# Computed redesign of a minibinder against a putative transcription coactivator

## The surface the binder covers

The covered surface combines a cluster of aromatic side chains, an exposed strand rich in threonine, and a small, mostly apolar strand near the C-terminus. It belongs to a putative transcription coactivator from Bilateria, and the binder is a 91-residue minibinder. No experiment stands behind any statement about binding here: structures and outcomes alike are computed.

Target sequence: MSFNVGDRVFAKVRGYPPWPARVEDCIGDKSKPKAQKYSVLFYGTYETATLGPKDLFAYKDFKDKYGQQQKRKFFNEGLWEIENNPTVTPPGLGGLAAKLQ

Starting binder sequence: GVERLYNLIKRHIELDDDDDLVYKFTLQFDNQTYTISFYQKNKKLRYDRKVSKSLKKELKRVLKAILRYQRRFPFMRFYDDFDDFDDEDEE

Co-folded model of the target and the binder:
Amino acid sequence: MSFNVGDRVFAKVRGYPPWPARVEDCIGDKSKPKAQKYSVLFYGTYETATLGPKDLFAYKDFKDKYGQQQKRKFFNEGLWEIENNPTVTPPGLGGLAAKLQ
Amino acid sequence: GVERLYNLIKRHIELDDDDDLVYKFTLQFDNQTYTISFYQKNKKLRYDRKVSKSLKKELKRVLKAILRYQRRFPFMRFYDDFDDFDDEDEE
Repeated sequence: MSFNVGDRVFAKVRGYPPWPARVEDCIGDKSKPKAQKYSVLFYGTYETATLGPKDLFAYKDFKDKYGQQQKRKFFNEGLWEIENNPTVTPPGLGGLAAKLQ
Repeated sequence: GVERLYNLIKRHIELDDDDDLVYKFTLQFDNQTYTISFYQKNKKLRYDRKVSKSLKKELKRVLKAILRYQRRFPFMRFYDDFDDFDDEDEE
């Protein structure tokens, strides 16, 4: 029930399927492992989230269960990335700037 | 009107004290950053600093426009509902 930085996981956010992600940070007191939090990066969308260990599932153990293609935008791109380019540096959201009057 | 350039530099999801989803968006313009937090269950917006009523309107309009054009936000479909949310002011 513990994860390390760089681990590949499926990460569960309420209302969505478990999503391919990478652990980016481990937050909290090591002496209290059930209180650990993890910052994850979602493949495909490059959003981040802070989640507890109950919402994370090791990629290699759950690939067959959660790694099926889906119609959700960027999910299949995320599945490709977690397998084929898991160390990707996100391109950042600033590739689109709004200019308003 | 004033021409301004806005960048969405971060989208983050976390749980608040009641396990409710909070979506956080960090916008940058004019060397300033603004983090807007959307509390999904209560449909509340919070700002990380004091902002005038007119700036709140501008920031909401800009964020809504960015989210519609980027289309990389599968965890949230709230952009049509932005104008219905309660604002909380920082004192």

On the target, Y16, W19 and F42 form the aromatic cluster, with E47 beside it. Residues T48 to T50 offer a strand edge, and L96 to L100 form the C-terminal strand. Charge is supplied by R14, K99 and E77. The binder meets this surface with strand 1 (around residues 2 to 15), strand 2 (around 19 to 29), one face of a helix (around 57 to 66) and a loop (70 to 75). In the starting model, binder F75 sits in the aromatic cluster, while R11, H12 and I13 run along T48 to T50.

Each round below is compared with the baseline, the best design so far.

## Strand 1 and the aromatic loop

Round 1 combines L5M in strand 1 with R71P and F73M in the loop. In the starting design, L5 has no lasting contact with the target, R71 only grazes target K73 and F74, and F73 lightly meets E47. The triple mutant is a better predicted binder and becomes the baseline. M5 now rests against A97 and M73 against E47, while P71 keeps only a light contact with F74. Elsewhere, binder D20 forms a salt bridge with R14, and binder P74 reaches target F74. Methionine's long, flexible side chain probably suits these shallow contacts, but the three mutations cannot be separated.

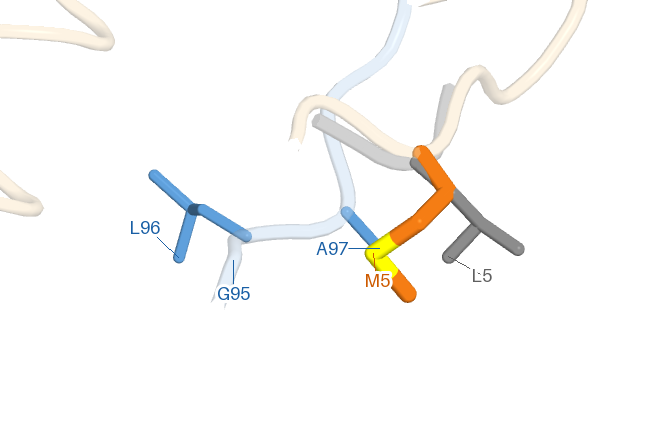
Close-up of L5M near target residues G95, L96 and A97, with the old side chain in gray, the new one in orange and the target's residues in blue. Throughout, dashed lines are the polar contacts of just the one model drawn; only those that persist from model to model count as bonds in the text.

Round 2 brings together N7T and L8F in strand 1 and R72H in the loop. In the baseline, N7 makes no lasting contact, L8 lies against L93, and R72 covers T45 and F74 of the target. The calculation strongly disfavors this combination, so the baseline stays. T7 gains faint contacts with G95 and L96, and F8 still meets L93, but H72 keeps F74 and loses T45. Binder R77 also ends up close to the target's own R72, where like charges would be expected to repel. How much each mutation contributes is unresolved.

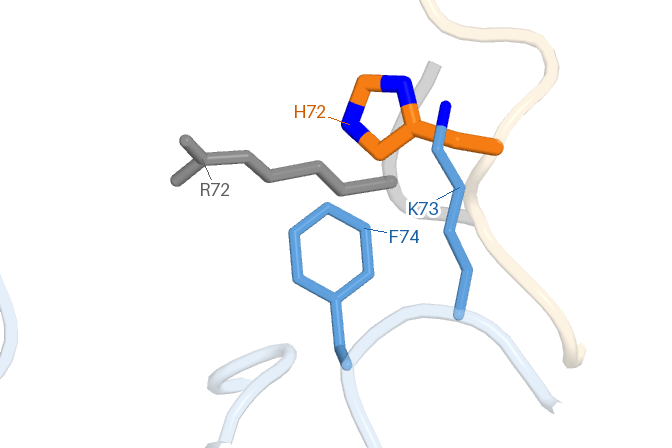
Close-up of R72H near target residues K73 and F74.

Round 3 tests R4L in strand 1, L21A in strand 2 and V62A in the helix. R4 lightly contacts A98 and L100, L21 lies against V13, and V62 grazes A98. Together the mutations are predicted to be tolerated, with no real change, and the baseline is kept. L4 forms a backbone-to-backbone hydrogen bond with L100, and A62 now touches L100. Against that, A21 retains only a trace of the V13 contact and binder E58 leaves L100. These small gains and losses may simply offset one another.

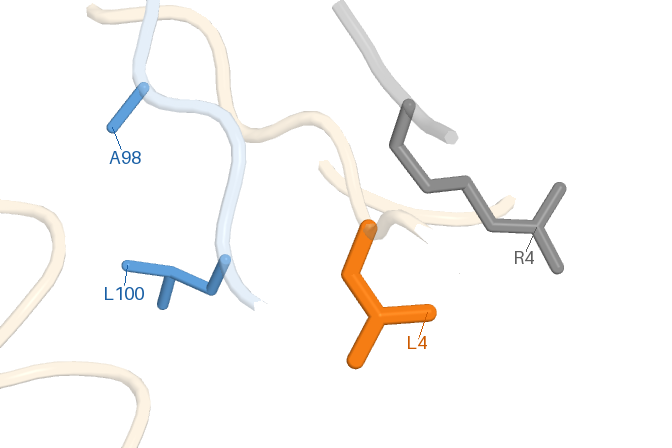
Close-up of R4L near target residues A98 and L100.

Round 4 changes H12K in strand 1 together with R72H and P74F in the loop. H12 is a busy residue: its side chain hydrogen-bonds with T48 and T50, including the backbone of T50, and it lies against T48, A49 and T50. R72 covers T45 and F74. P74 gives a backbone hydrogen bond to Y16 and touches W19, T45 and target F74. This variant is expected to be a much weaker binder, and the baseline stands. K12 merely brushes T48 and T50, and H72 again loses T45. Binder F74 keeps the hydrogen bond to Y16 and contacts Y16, W19 and T45, but not target F74. The loss of the H12 hydrogen bonds is a plausible contributor, though not an isolated one.

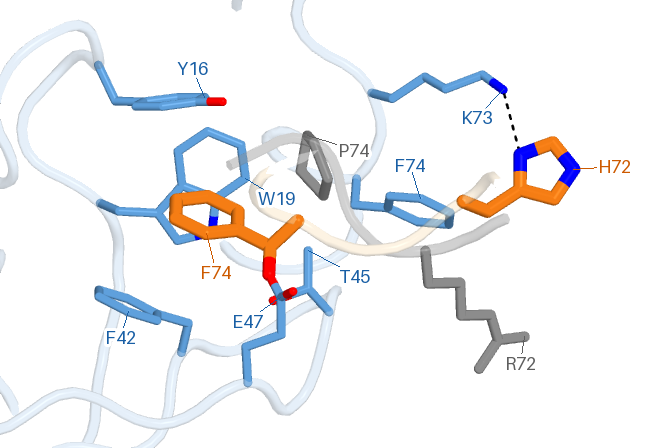
Close-up of P74F and R72H near target residues Y16, W19, F42, T45, E47, K73 and F74.

Round 5 joins L8F in strand 1, D20M in strand 2 and E58R in the helix. L8 touches L93, D20 holds its salt bridge with R14, and E58 lies against L100. The set is predicted to be severely damaging and is not carried forward. F8 and R58 are left without lasting target contacts, while M20 still touches R14. Binder Y69 gains a contact with L96. Methionine has no charge to pair with R14, which may account for part of the loss.

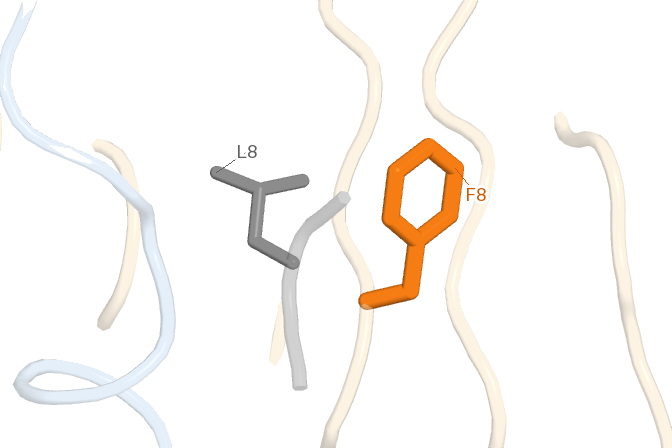
Close-up of L8F, with no target residue close enough to be drawn.

## The helix and the C-terminal strand

Round 6 makes one mutation, Y6W, in strand 1. Y6 makes light contacts with L96, A98 and L100. Predicted binding hardly moves: the mutation is tolerated, and the baseline is unchanged. W6 forms a backbone-to-backbone hydrogen bond with L96, and binder E58 shifts from L100 to A98. Meanwhile, L21 loses V13 and F75 loses a backbone hydrogen bond to Y16. Both residues are large and aromatic, which may be why the exchange is nearly neutral.

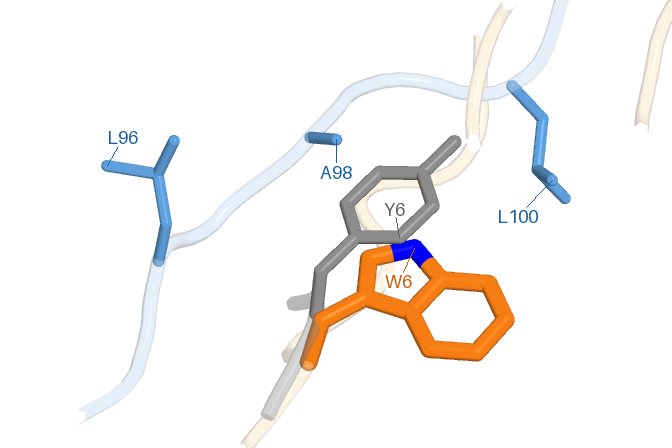
Close-up of Y6W near target residues L96, A98 and L100.

Round 7 tests R61E alone, on the helix. R61 has no lasting contact with the target. The mutation is predicted to be advantageous, and the resulting design is the new baseline. E61 comes lightly against K99, and a negative charge is likely more welcome beside that lysine than a positive one. Other contacts shift too: Y6 settles against L96, R11 hydrogen-bonds through its side chain to the backbone of Y46, and R72 forms a salt bridge with E77, although R11 leaves L93.

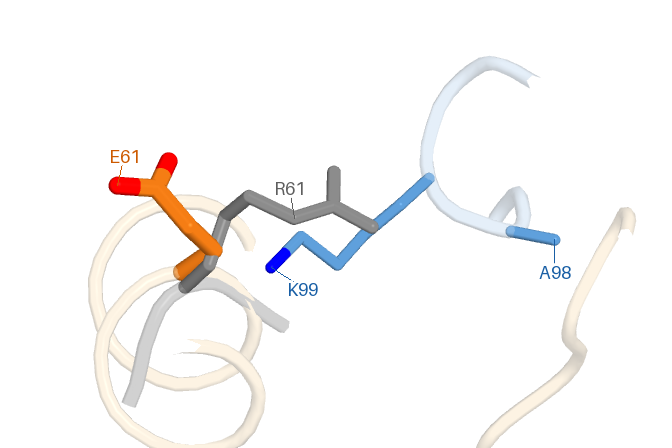
Close-up of R61E near target residues A98 and K99.

Round 8 isolates R4L on this new baseline. R4 is joined to A98 by a backbone-to-backbone hydrogen bond. By the calculation the mutation neither helps nor hurts, so R4 remains in the baseline. L4 preserves the backbone bond and adds side-chain contact with A98 and L100. The extra apolar contact apparently brings little, perhaps because the backbone bond is available to either residue.

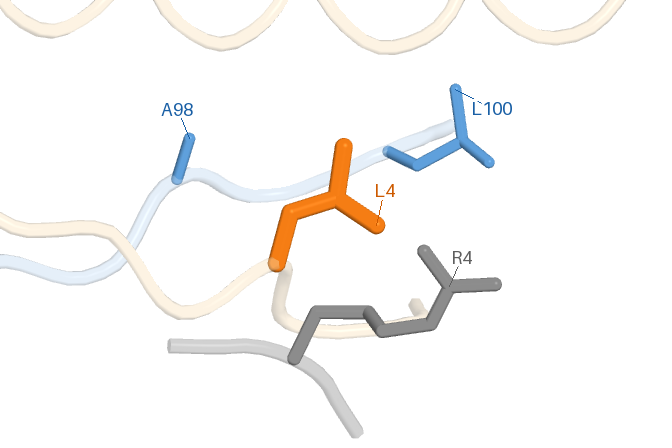
Close-up of R4L near target residues A98 and L100.

## The binder strand along T45 to T50

Round 9 is the single mutation R11K in strand 1. The R11 side chain hydrogen-bonds to the backbone of T45 and Y46 and lies against E47, while its own backbone is hydrogen-bonded to T48. The lysine variant is a far poorer predicted binder, and the baseline holds. K11 keeps E47 and the T48 bonds and touches L93, but its side chain no longer bonds to T45 or Y46. Contacts from Y6 to L96, L15 to L51 and D18 to R14 also disappear, despite new ones from E3, L8 and I66 to K99, G94 and G95. Lysine matches the charge of arginine but has fewer groups for hydrogen bonding, a likely reason for the drop.

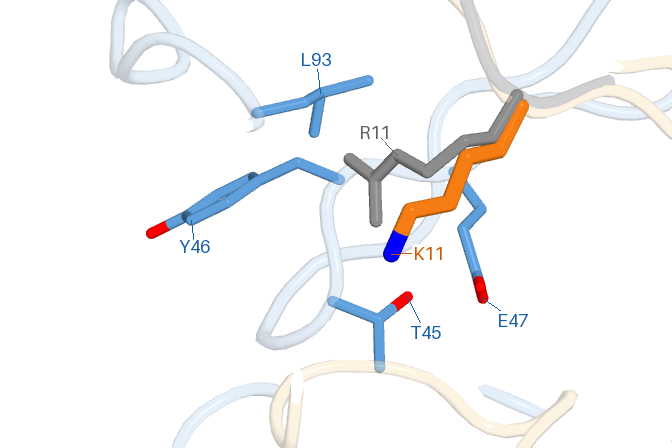
Close-up of R11K near target residues T45, Y46, E47 and L93.

Round 10 combines I13V in strand 1 with K57A and E61A on the helix. I13 lies against F42 and A49 and shares backbone hydrogen bonds with T48 and T50. K57 makes no lasting contact, and E61 lightly meets K99. This combination is expected to hurt badly, and none of it is kept. V13 retains the backbone bonds but loses both side-chain contacts, A57 remains uninvolved, and A61 no longer reaches K99. Y6 also loses L96, R11 its bond to Y46, and L15 its contact with L51; new contacts to G94, L93 and R14 do not compensate. Valine's smaller side chain may fill this site less well, but the round does not isolate it.

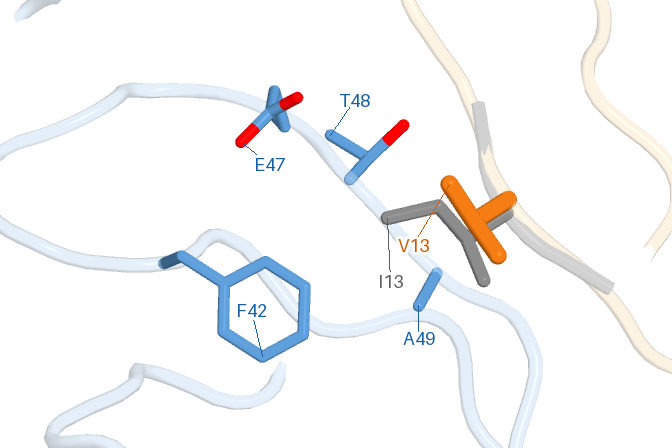
Close-up of I13V near target residues F42, E47, T48 and A49.

## The apolar seam at L96 to A98

Round 11 places Y6F in strand 1, D19G at the start of strand 2 and A65V on the helix. Y6 has a backbone-to-backbone hydrogen bond with L96 and lies against L96 and A97. D19 forms a salt bridge with K54, and A65 has no lasting contact. The calculation favors the triple mutant, which replaces the baseline. F6 keeps the earlier contacts and adds A98, V65 also reaches A98, and R72 now touches Y46. G19 gives up the salt bridge and only skims R14. More apolar surface against A98 probably helps, although the credit cannot be divided among the three mutations.

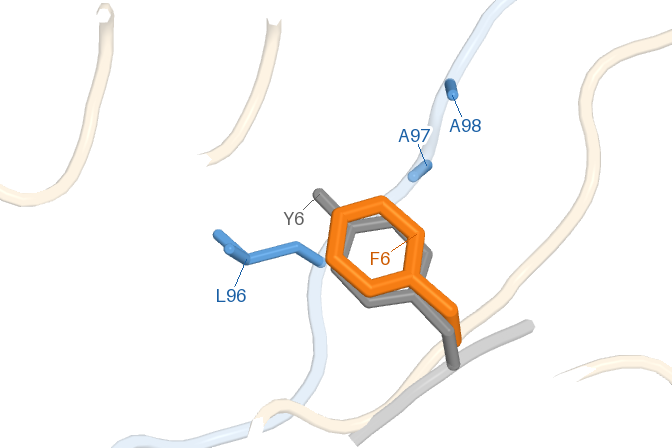
Close-up of Y6F near target residues L96, A97 and A98.

Round 12 tests E3I in strand 1, Y23F in strand 2 and K57R on the helix. E3 lies against A97, Y23 both hydrogen-bonds with E47 and rests against it, and K57 grazes Q101. The result is a poorer predicted binder, by a plain margin, and the baseline remains. I3 makes only light contacts with A97, A98 and K99, while F23 and R57 have no lasting ones. R11 gains L93 but loses its bond to Y46, and L15 and D18 lose L51 and R14. Phenylalanine lacks the hydroxyl that tyrosine can offer E47, a plausible part of the loss.

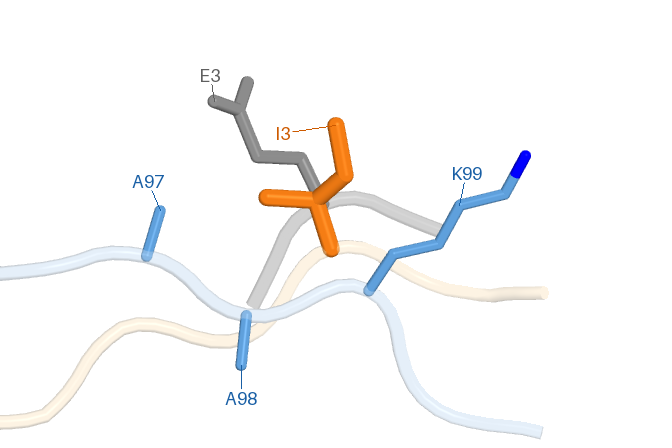
Close-up of E3I near target residues A97, A98 and K99.

## The aromatic cluster and its surroundings

Round 13 combines D18E, M73F and F75H, all in loops. D18 gives a backbone hydrogen bond to R14, and M73 lightly meets E47. F75 is buried among V13, Y16, W19, F42 and E47. The variant is predicted to be strongly damaging and is set aside. E18 only skims R14, and F73 contacts E47 no better than M73 did. H75 keeps Y16 alone, with a backbone hydrogen bond to it. R72 also loses its salt bridge with E77, and P74 its contact with W19. Histidine's smaller, more polar ring is probably a poor substitute in this apolar cluster, but the companion mutations leave some doubt.

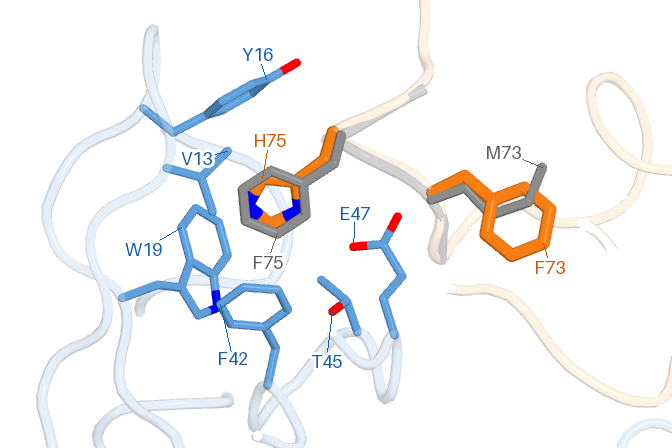
Close-up of F75H and M73F near target residues V13, Y16, W19, F42, T45 and E47.

Round 14 examines R4L alone on the current baseline. R4 has its backbone-to-backbone hydrogen bond with A98 and lies against L100. Predicted binding is essentially level, and the baseline keeps its arginine. L4 makes the same two contacts, while M5 leaves L96 and F29 leaves L100. Either side chain seems able to cover L100.

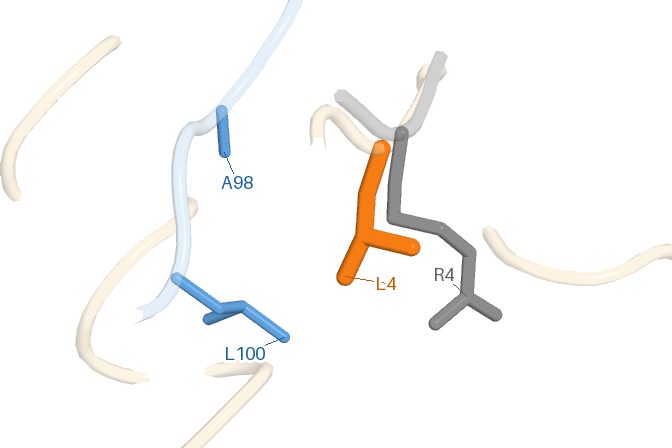
Close-up of R4L near target residues A98 and L100.

Round 15 mutates F6Y and L15A in strand 1 and F75T in the loop. F6 is bonded to L96 through the backbone and covers L96, A97 and A98. L15 lies against L51, and F75 fills the aromatic cluster. Together the mutations are expected to give a much weaker binder, so the baseline is retained. Y6 is reduced to faint contacts with G95 and L96, A15 has none that last, and T75 touches only Y16. R11 loses its bond to Y46 and Y23 its contacts with E47, while P74 gains the target's R72. Threonine is too small to replace the phenylalanine ring, a likely contributor among three simultaneous changes.

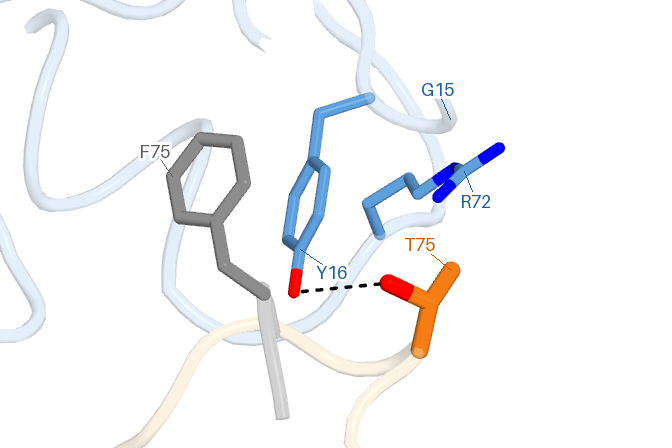
Close-up of F75T near target residues G15, Y16 and R72.

Round 16 makes the single loop mutation P74A. P74 gives a backbone hydrogen bond to Y16 and touches W19, T45 and target F74. The change is predicted to be tolerated, leaving the baseline as it was. A74 still meets W19, and its backbone bonds to E47 instead of Y16, while R11 gains L93. The replacement bond may offset the lost contacts.

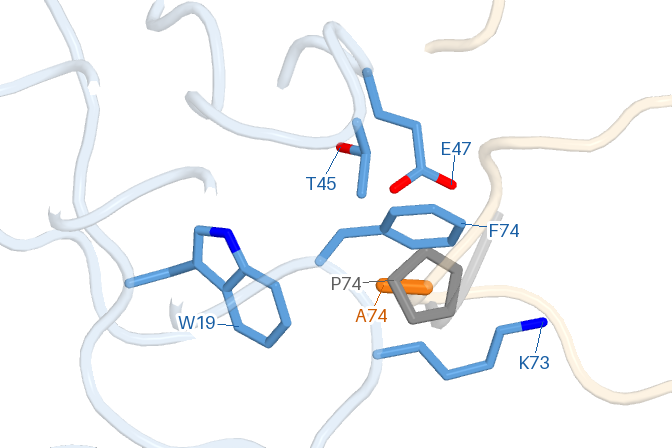
Close-up of P74A near target residues W19, T45, E47, K73 and F74.

The best design overall is therefore the one from round 11, carrying L5M, Y6F, D19G, R61E, A65V, R71P and F73M. It is predicted to bind far more strongly than the starting design.

Final binder sequence: GVERMFNLIKRHIELDDDGDLVYKFTLQFDNQTYTISFYQKNKKLRYDRKVSKSLKKELKEVLKVILRYQPRMPFMRFYDDFDDFDDEDEE

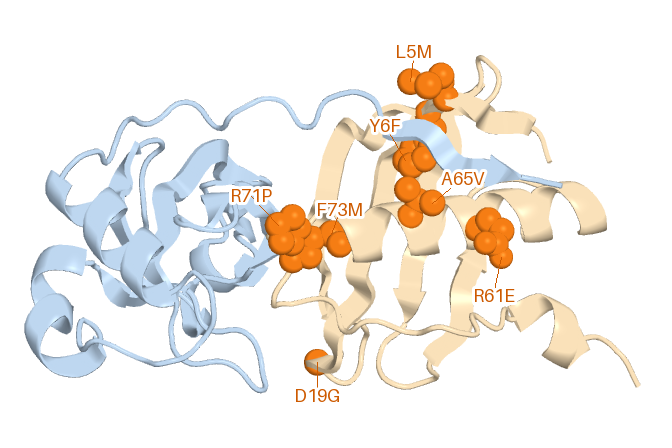
The whole final complex, with the target in pale blue, the binder in pale orange and the side chains that differ from the start as orange spheres.

## What this target wants from a binder

The predictions favor a large apolar aromatic at binder position 75, set among V13, Y16, W19 and F42. Histidine and threonine there both appear in strongly disfavored rounds, though never alone. Next to it, position 74 is more forgiving: alanine is tolerated in place of proline.

Along T45 to T50, arginine at 11 has the clearest support, since lysine alone is predicted to be strongly damaging. Keeping H12 for T48 and T50, I13 for F42 and A49, and Y23 for E47 is also favored, but less certainly, because each was changed only alongside other residues. The same caution applies to R72, which serves T45, F74 and E77, and to L15 against L51.

The C-terminal strand favors apolar or aromatic cover. At position 6, phenylalanine belongs to an improving round and tryptophan is tolerated alone; M5 and V65 likewise arrive in improving combinations. Position 4 accepts arginine or leucine equally.

Charge should complement the target. Glutamate at 61, near K99, is favored on its own, and D20 is worth keeping opposite R14, with the doubt of a combined test. Not every salt bridge is essential, as the best design lacks the one to K54. The changes to avoid are those that shrink or polarize the residue in the aromatic cluster, remove side-chain hydrogen bonds along T45 to T50, or place positive charge beside K99.